# Nanobody replacements against a 3-hydroxyacyl-CoA dehydrogenase NAD binding domain

The target is a 3-hydroxyacyl-CoA dehydrogenase NAD binding domain-containing protein from a marine sediment metagenome.

Target sequence: MQLADIKNISVIGAGTMGRGIGLTYAWGGYQVVLHDTSDTILNNAMSHVRDDLETVADGGLISPDGIGEILSRITMTTDLKRAVKEADFVTEAVIENIKMV

Starting nanobody, numbered sequentially like the target: QVQLVESGGGSVQPGESLRLSCQASGRLSNLDSMAWYRQAPGKQRELVARIWIFASILYGDSAWGRFTISRDNTRNTVYLQMTSLNVEDTAVYYCNGEARVSPGSPDTNSYWGRGTQVTVSS

Predicted starting complex, target first:
């Protein structure tokens, strides 16, 4: 697999690990689709990713002007077929389960 | 006072298109994200799509392939272009806006419009 040729990455699962993976790829310049079955989890993931980037910018590791560019590379969907349709690479983040009904 | 006002709803036949719009007024000129939700009779309200000021998009299951969300940040207005409508798209469509409580906080204040009816009937 040639990572240098990969442009579109899909991350399946948007819990703590999945949103971190997605952020890392988006920061690296990739187009990212982040998937979860819960739109609430996806909305929360965007909030945390943005908060993390703001923290990094406050620490001087990136320009504040770069936050929007990184975030613009992230698209989210609850539809798995849409999430993987144009992916060059798909990674699956394990859903964190601490209790079942 | 903060108001979200939907427009563009109506009655159409299957296969037709509609464009919904929602304009925020008052102090919501800096909404962090705007969204469309819908609620069909007897169903729970569901997300159709959400768009952030930096153009990131979240699409729900109902929107994929047929609906496009877009935003005019200078007018604080969100649009939903709906194509290939079918009877299952009949619902009240609600505009939602979210403003962050403070910079660096994941918490938001959420605002809702009154909704606009979309009816698809053969």

All structures and effects here come from computational prediction, and real binding may differ.

## Candidate 1: P106L

Pro106, in the binder's CDR3, only grazes the target's Ser47. With leucine there, computed binding goes down, so the starting design remains the running best. The model cannot place the variant confidently. Proline restrains a loop's backbone, and losing that restraint may matter in this sequence, though so faint a contact explains little.

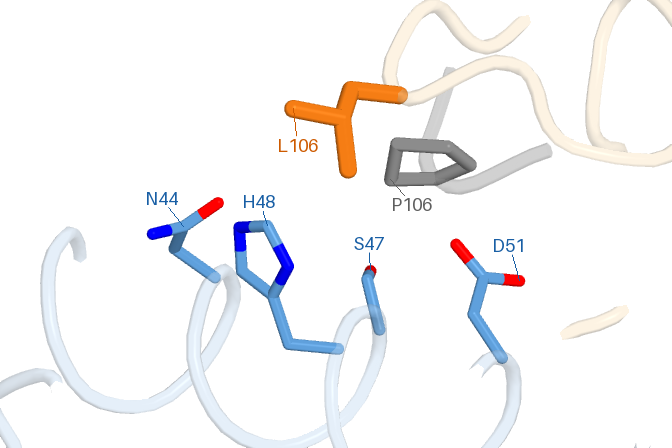
P106L near the target's Ser47, His48 and Asp51, with the old side chain gray, the new one orange and target residues blue. In every panel, a dashed line is a polar contact in that particular model; only those that persist from model to model count as bonds in the text.

## Candidate 2: F54I

The binder's Phe54, in CDR2, rests against the target's Arg50, Gly68 and Leu71. The isoleucine variant ranks lower and has no reliable pose. Isoleucine is also hydrophobic, but its shorter, branched shape probably cannot cover this patch as a flat ring does.

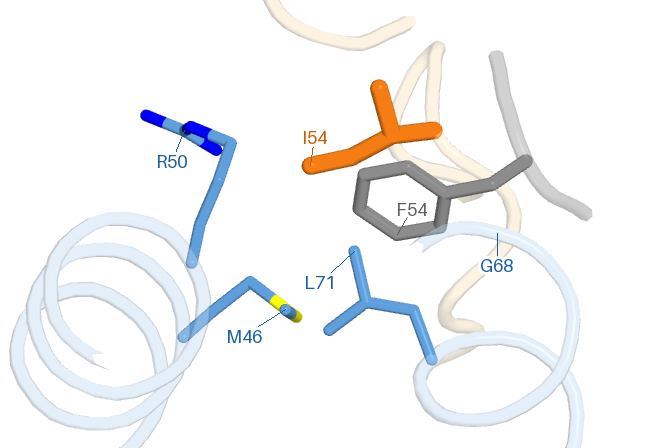
F54I beside the target's Met46, Arg50, Gly68 and Leu71.

## Candidate 3: G104V/S105T

Both replacements are in CDR3, where Gly104 hydrogen-bonds through its backbone to the target's Glu54 and Ser105 brushes the target's Asp51. Predicted affinity falls, and the docking becomes uncertain. Adjacent beta-branched residues may restrict the loop while bringing no positive charge to an acidic surface, but their effects cannot be separated.

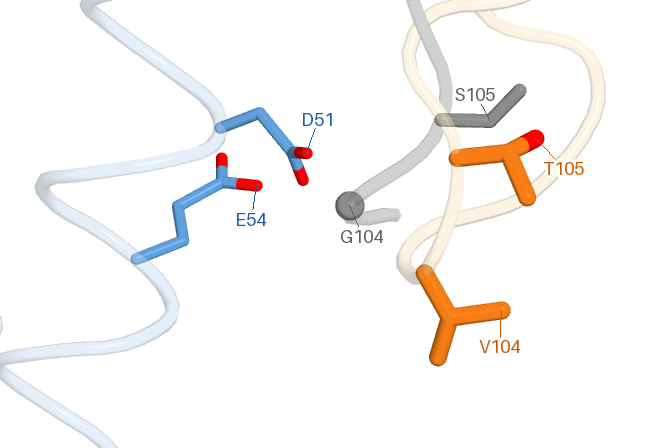
G104V/S105T overlaid on the earlier pose, near the target's Asp51 and Glu54.

## Candidate 4: I53V/L58K

In CDR2, Ile53 hardly reaches the target's Arg50, whereas Leu58 lies against the target's Asp39, Leu42, Met76 and Thr77. The pair makes a poorer predicted binder, with no dependable pose. Lysine is the likelier cause, since it puts a charge against the hydrophobic Leu42 and Met76, although this candidate does not isolate it.

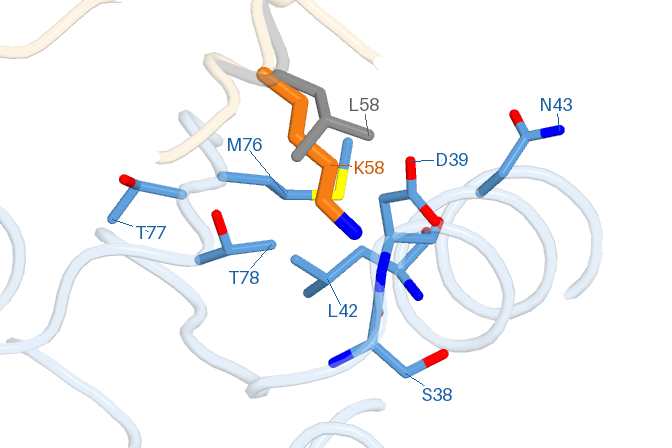
L58K overlaid on the earlier pose, among the target's Asp39, Leu42, Met76 and Thr77.

## Candidate 5: L58D

Here the binder's Leu58 changes alone, trading the side chain that meets the target's Leu42 and Met76 for aspartate. The predicted effect is negative, and no convincing complex forms. A short carboxylate would probably lose the hydrophobic contact and could also be repelled by the target's Asp39.

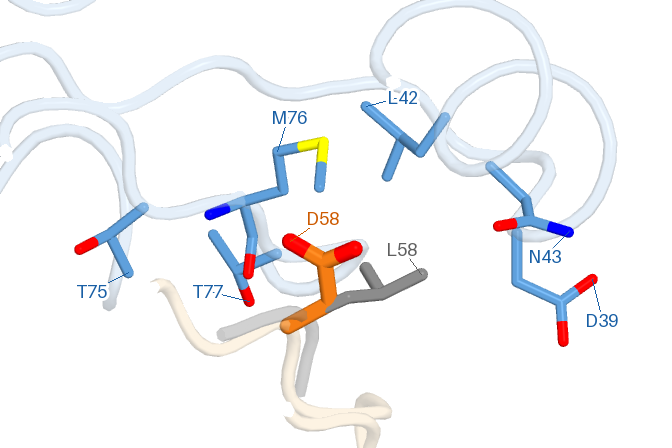
L58D overlaid on the earlier pose, near the target's Asp39, Leu42 and Met76.

## Candidate 6: F54V

Valine replaces the binder's Phe54, the ring lying on the target's Arg50, Gly68 and Leu71. Computed binding goes down, and the placement is unreliable. Valine is even smaller than isoleucine, so it likely leaves much of the same patch uncovered.

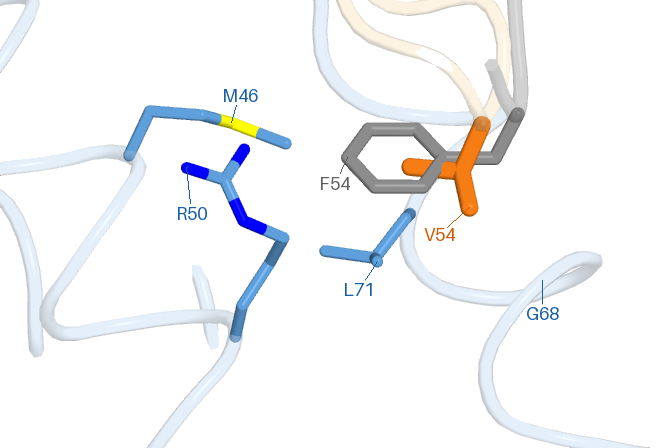
F54V with the target's Met46, Arg50, Gly68 and Leu71.

## Candidate 7: F54G/G104R

This candidate removes the Phe54 ring from the target's Arg50, Gly68 and Leu71, and puts arginine at Gly104, whose backbone bonds to the target's Glu54. Predicted affinity is about unchanged, and the starting design stays the running best.

Gly54 makes no lasting contact, while Arg104 lies along the target's Glu54 and forms a salt bridge with its Asp58. Elsewhere, the binder's Arg50 meets the target's Asn43, its Pro106 meets His48, and its Asp61 pairs with Arg82. However, the binder's Ile57 and Tyr59 lose their backbone hydrogen bonds to the target's Met76, and Tyr59 also loses its bond to Thr77. A gain in CDR3 may be offsetting a looser CDR2.

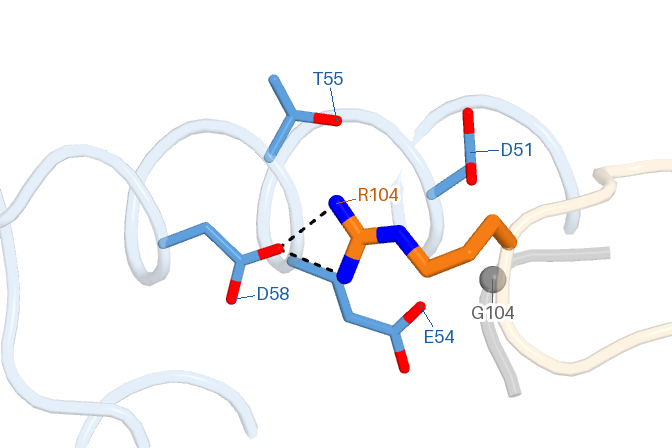
G104R beside the target's Asp51, Glu54, Thr55 and Asp58.

## Candidate 8: F54G

Glycine now replaces the binder's Phe54 with no other change, again taking the ring off the target's Arg50, Gly68 and Leu71. This design ranks lower and lacks a trustworthy pose. It differs from candidate 7 only at position 104, which suggests that Arg104 compensated for the missing ring there.

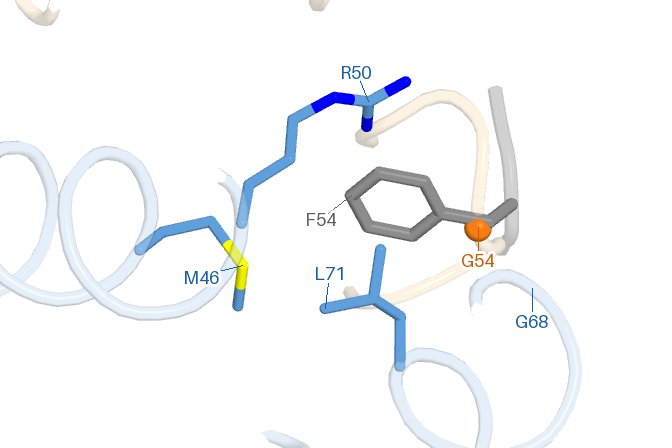
F54G near the target's Met46, Arg50, Gly68 and Leu71.

## Candidate 9: R100K

Arg100, in CDR3, forms a salt bridge with the target's Glu54 and leans on the target's Arg50 despite their like charges. With lysine, predicted affinity falls and the model settles on no clear pose. Charge alone seems insufficient. Arginine's flat guanidinium group can stack on another arginine while hydrogen-bonding to a carboxylate, which lysine's amine cannot reproduce.

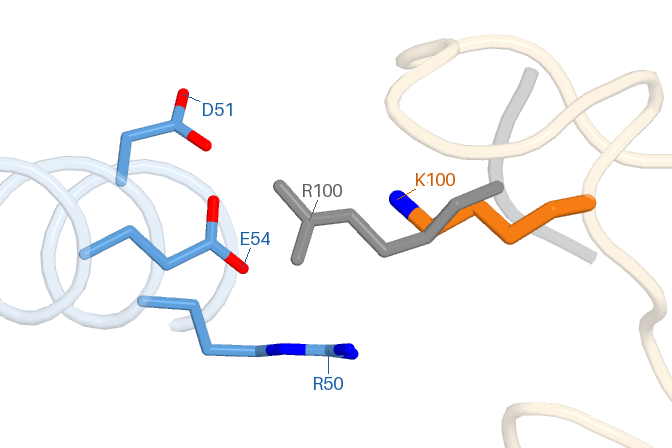
R100K with the target's Arg50, Asp51 and Glu54.

## Candidate 10: E98Q

The binder's Glu98, in CDR3, makes only marginal contact with the target's Asn43. Glutamine gives a better predicted binder, and this design becomes the running best. Gln98 hydrogen-bonds to Asn43, although the framework's Trp64 loses its contact with the target's Asp79. An amide can both donate and accept hydrogen bonds, and shedding a negative charge probably also helps beside a helix rich in acidic residues.

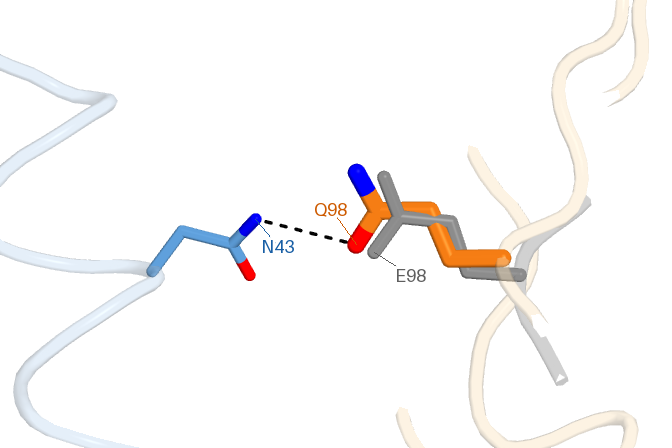
E98Q next to the target's Asn43.

## Candidate 11: I53V/P106L

In the design carrying Gln98, CDR2's Ile53 only skims the target's Arg50, and CDR3's Pro106 now sits against the target's His48. With both replaced, computed binding goes up, making this the running best.

Val53 remains peripheral, while Leu106 contacts the target's Ser47 as well as His48. That broader coverage is a plausible reason, but neither replacement is isolated in this background. P106L alone ranked lower in candidate 1, so its effect appears to depend on Gln98, Val53 or both.

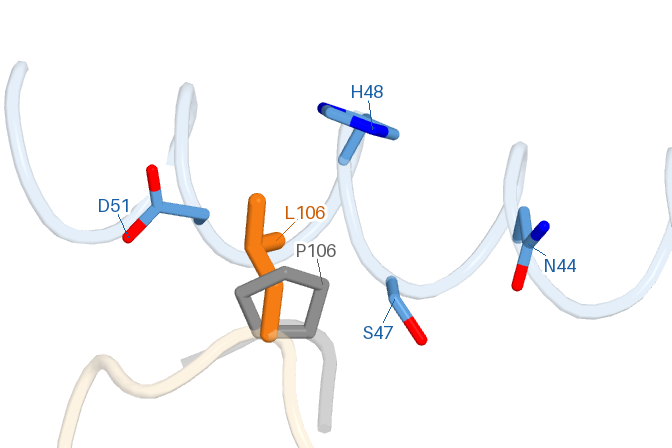
P106L beside the target's Asn44, Ser47, His48 and Asp51.

## Candidate 12: W52T/F54G

Both of these CDR2 residues are aromatic: Trp52 covers the target's Asn43, Met46 and Met76, and Phe54 covers its Arg50, Gly68 and Leu71. Predicted affinity falls sharply, leaving no credible pose. Losing both rings probably strips away much of the hydrophobic interface. Since F54G was already unfavorable alone, the share due to W52T is unknown.

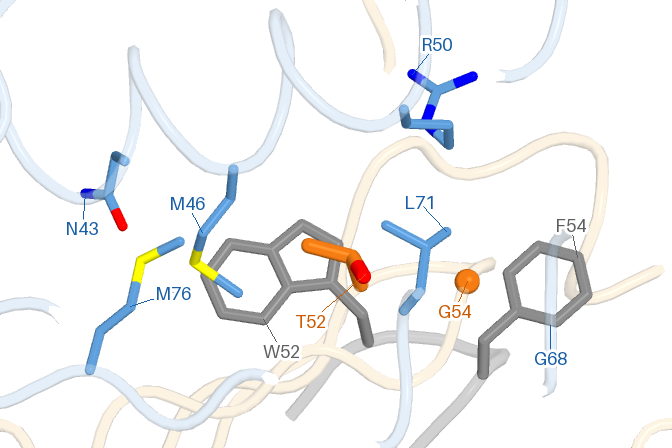
W52T/F54G among the target's Asn43, Met46, Arg50, Gly68, Leu71 and Met76.

## Candidate 13: R50G

The binder's own Arg50, in CDR2, is only just in touch with the target's Asn43. The glycine variant ranks far lower and cannot be docked with confidence. That slight contact does not explain the loss. The arginine may support neighboring binder side chains, or glycine may make the base of the loop too flexible.

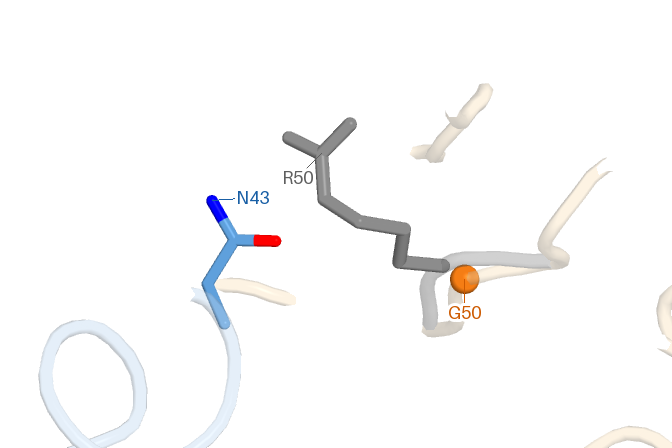
The binder's R50G overlaid on the earlier pose, near the target's Asn43.

## Candidate 14: F54M

Methionine takes the place of the binder's Phe54 against the target's Arg50, Gly68 and Leu71. The predicted effect is strongly negative, with no well-defined pose. Methionine is hydrophobic and similar in size, so this points to a need for the rigid, flat ring, which can stack against arginine and lie close to glycine.

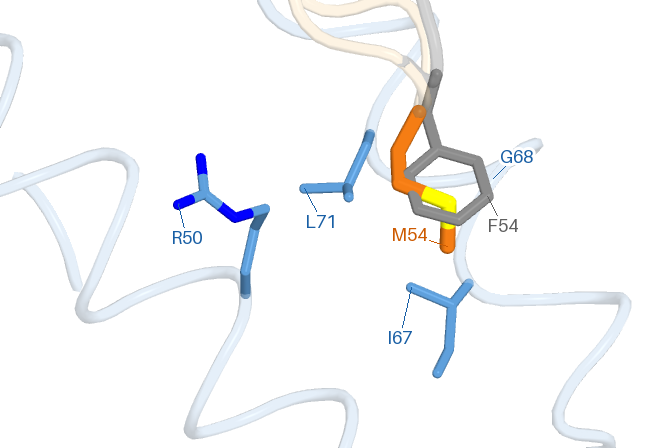
F54M with the target's Arg50, Ile67, Gly68 and Leu71.

## Candidate 15: L58G/R100G

CDR2's Leu58 touches the target's Asp39, Leu42 and Met76, while CDR3's Arg100 pairs with the target's Glu54, close to its Arg50. The double glycine variant is a much poorer predicted binder, and its position on the target is uncertain. It gives up a hydrophobic contact and a salt bridge together, and either loss could be responsible.

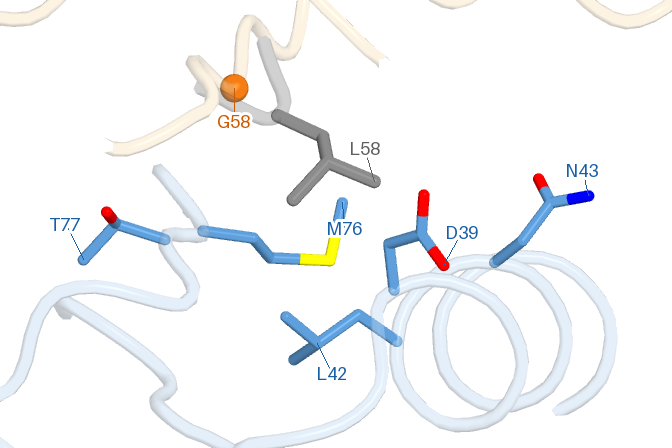
L58G overlaid on the earlier pose, near the target's Asp39, Leu42 and Met76.

## Candidate 16: G104R

In the running best, CDR3's Gly104 has only glancing contact with the target's Asp51 and Glu54. Arginine is introduced, this time with Phe54 in place. Predicted affinity rises, and the design becomes the running best.

Arg104 lies against the target's Glu54 and forms salt bridges with both Glu54 and Asp58. These acids sit a helical turn apart, so a long, positive side chain is well suited to reach both. That likely explains the gain and agrees with the compensation seen in candidate 7.

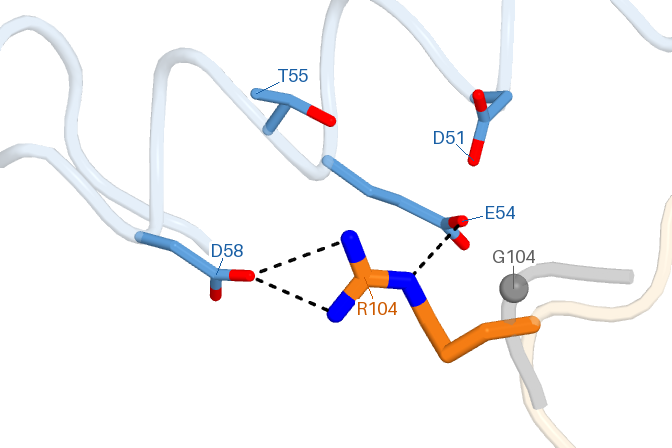
G104R with the target's Asp51, Glu54, Thr55 and Asp58.

## Candidate 17: L58A

The binder's Leu58, nestled against the target's Leu42 and Met76, is shortened to alanine. Computed binding goes down steeply, and no reliable pose emerges. Alanine adds no charge, so the likely problem is lost hydrophobic bulk, a reading that also fits the lysine, aspartate and glycine variants.

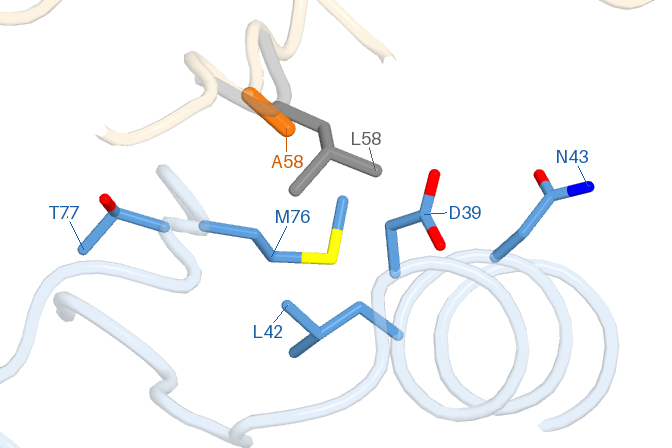
L58A overlaid on the earlier pose, beside the target's Leu42, Met76 and Thr77.

## Candidate 18: D32R/F54M

Asp32, in CDR1, forms a salt bridge with the target's Arg50, and CDR2's Phe54 contacts that same arginine along with Met46, Gly68 and Leu71. The candidate ranks far lower, with no confident placement. Reversing the charge at position 32 would be expected to turn attraction into repulsion, but F54M was already very unfavorable alone, so the cost of D32R is not established.

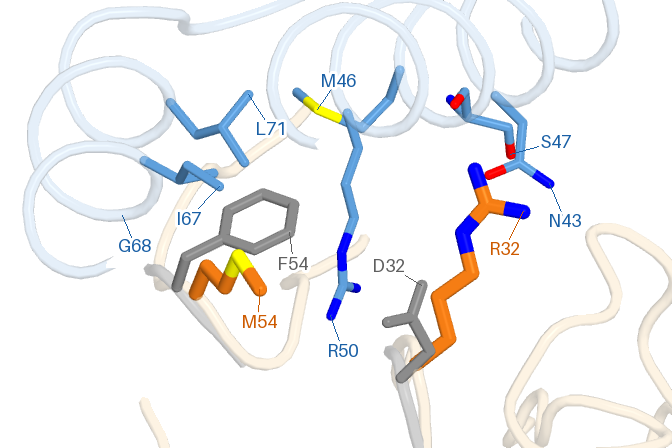
D32R/F54M overlaid on the earlier pose, near the target's Met46, Arg50, Gly68 and Leu71.

## The overall best design

Candidate 16 is the overall best, carrying I53V/E98Q/G104R/P106L. It is a far better predicted binder than the starting nanobody, and its interface is modelled with confidence.

Final sequence: QVQLVESGGGSVQPGESLRLSCQASGRLSNLDSMAWYRQAPGKQRELVARIWVFASILYGDSAWGRFTISRDNTRNTVYLQMTSLNVEDTAVYYCNGQARVSPRSLDTNSYWGRGTQVTVSS

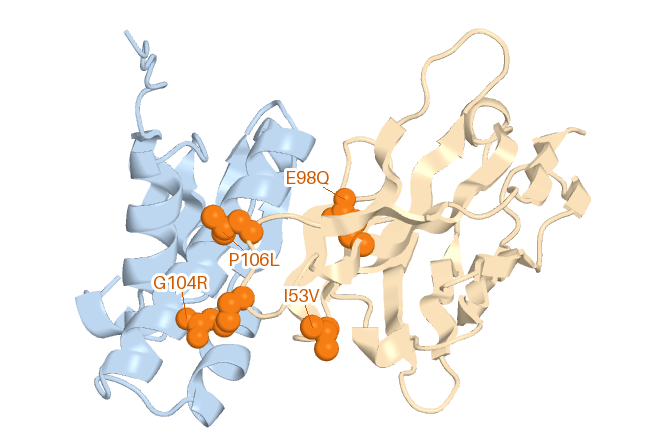
The whole final complex, with the target pale blue, the binder pale orange and side chains that differ from the start shown as orange spheres.

## What this target wants from a binder

The predictions favor a hydrophobic CDR2 core: phenylalanine at 54 against the target's Met46, Arg50, Gly68 and Leu71, and leucine at 58 against Leu42 and Met76. The binder's Trp52 adds to this core, though it was never changed alone.

Beside it, the binder's Ser56, Ile57, Tyr59 and Asp61 hydrogen-bond along the target from Leu71 to Asp79, largely through backbone atoms. The framework's Leu47 contacts the target's Asp39, and Trp64 covers Thr75, Thr77 and Arg82. None of these binder positions was varied.

In CDR3, the predictions favor arginine at 100 and 104 facing the target's Glu54 and Asp58, and neutral glutamine at 98 for Asn43. Leucine at 106 covers the target's Ser47, His48 and Asp51, but was favored only alongside Val53 and Gln98. In CDR1, Asp32 supplies an acidic partner for the target's Arg50.

The predictions argue against nonaromatic residues at binder position 54, small or charged ones at 58, lysine at 100, the valine and threonine pair at 104 and 105, and glycine at 50, even though that arginine makes little direct contact.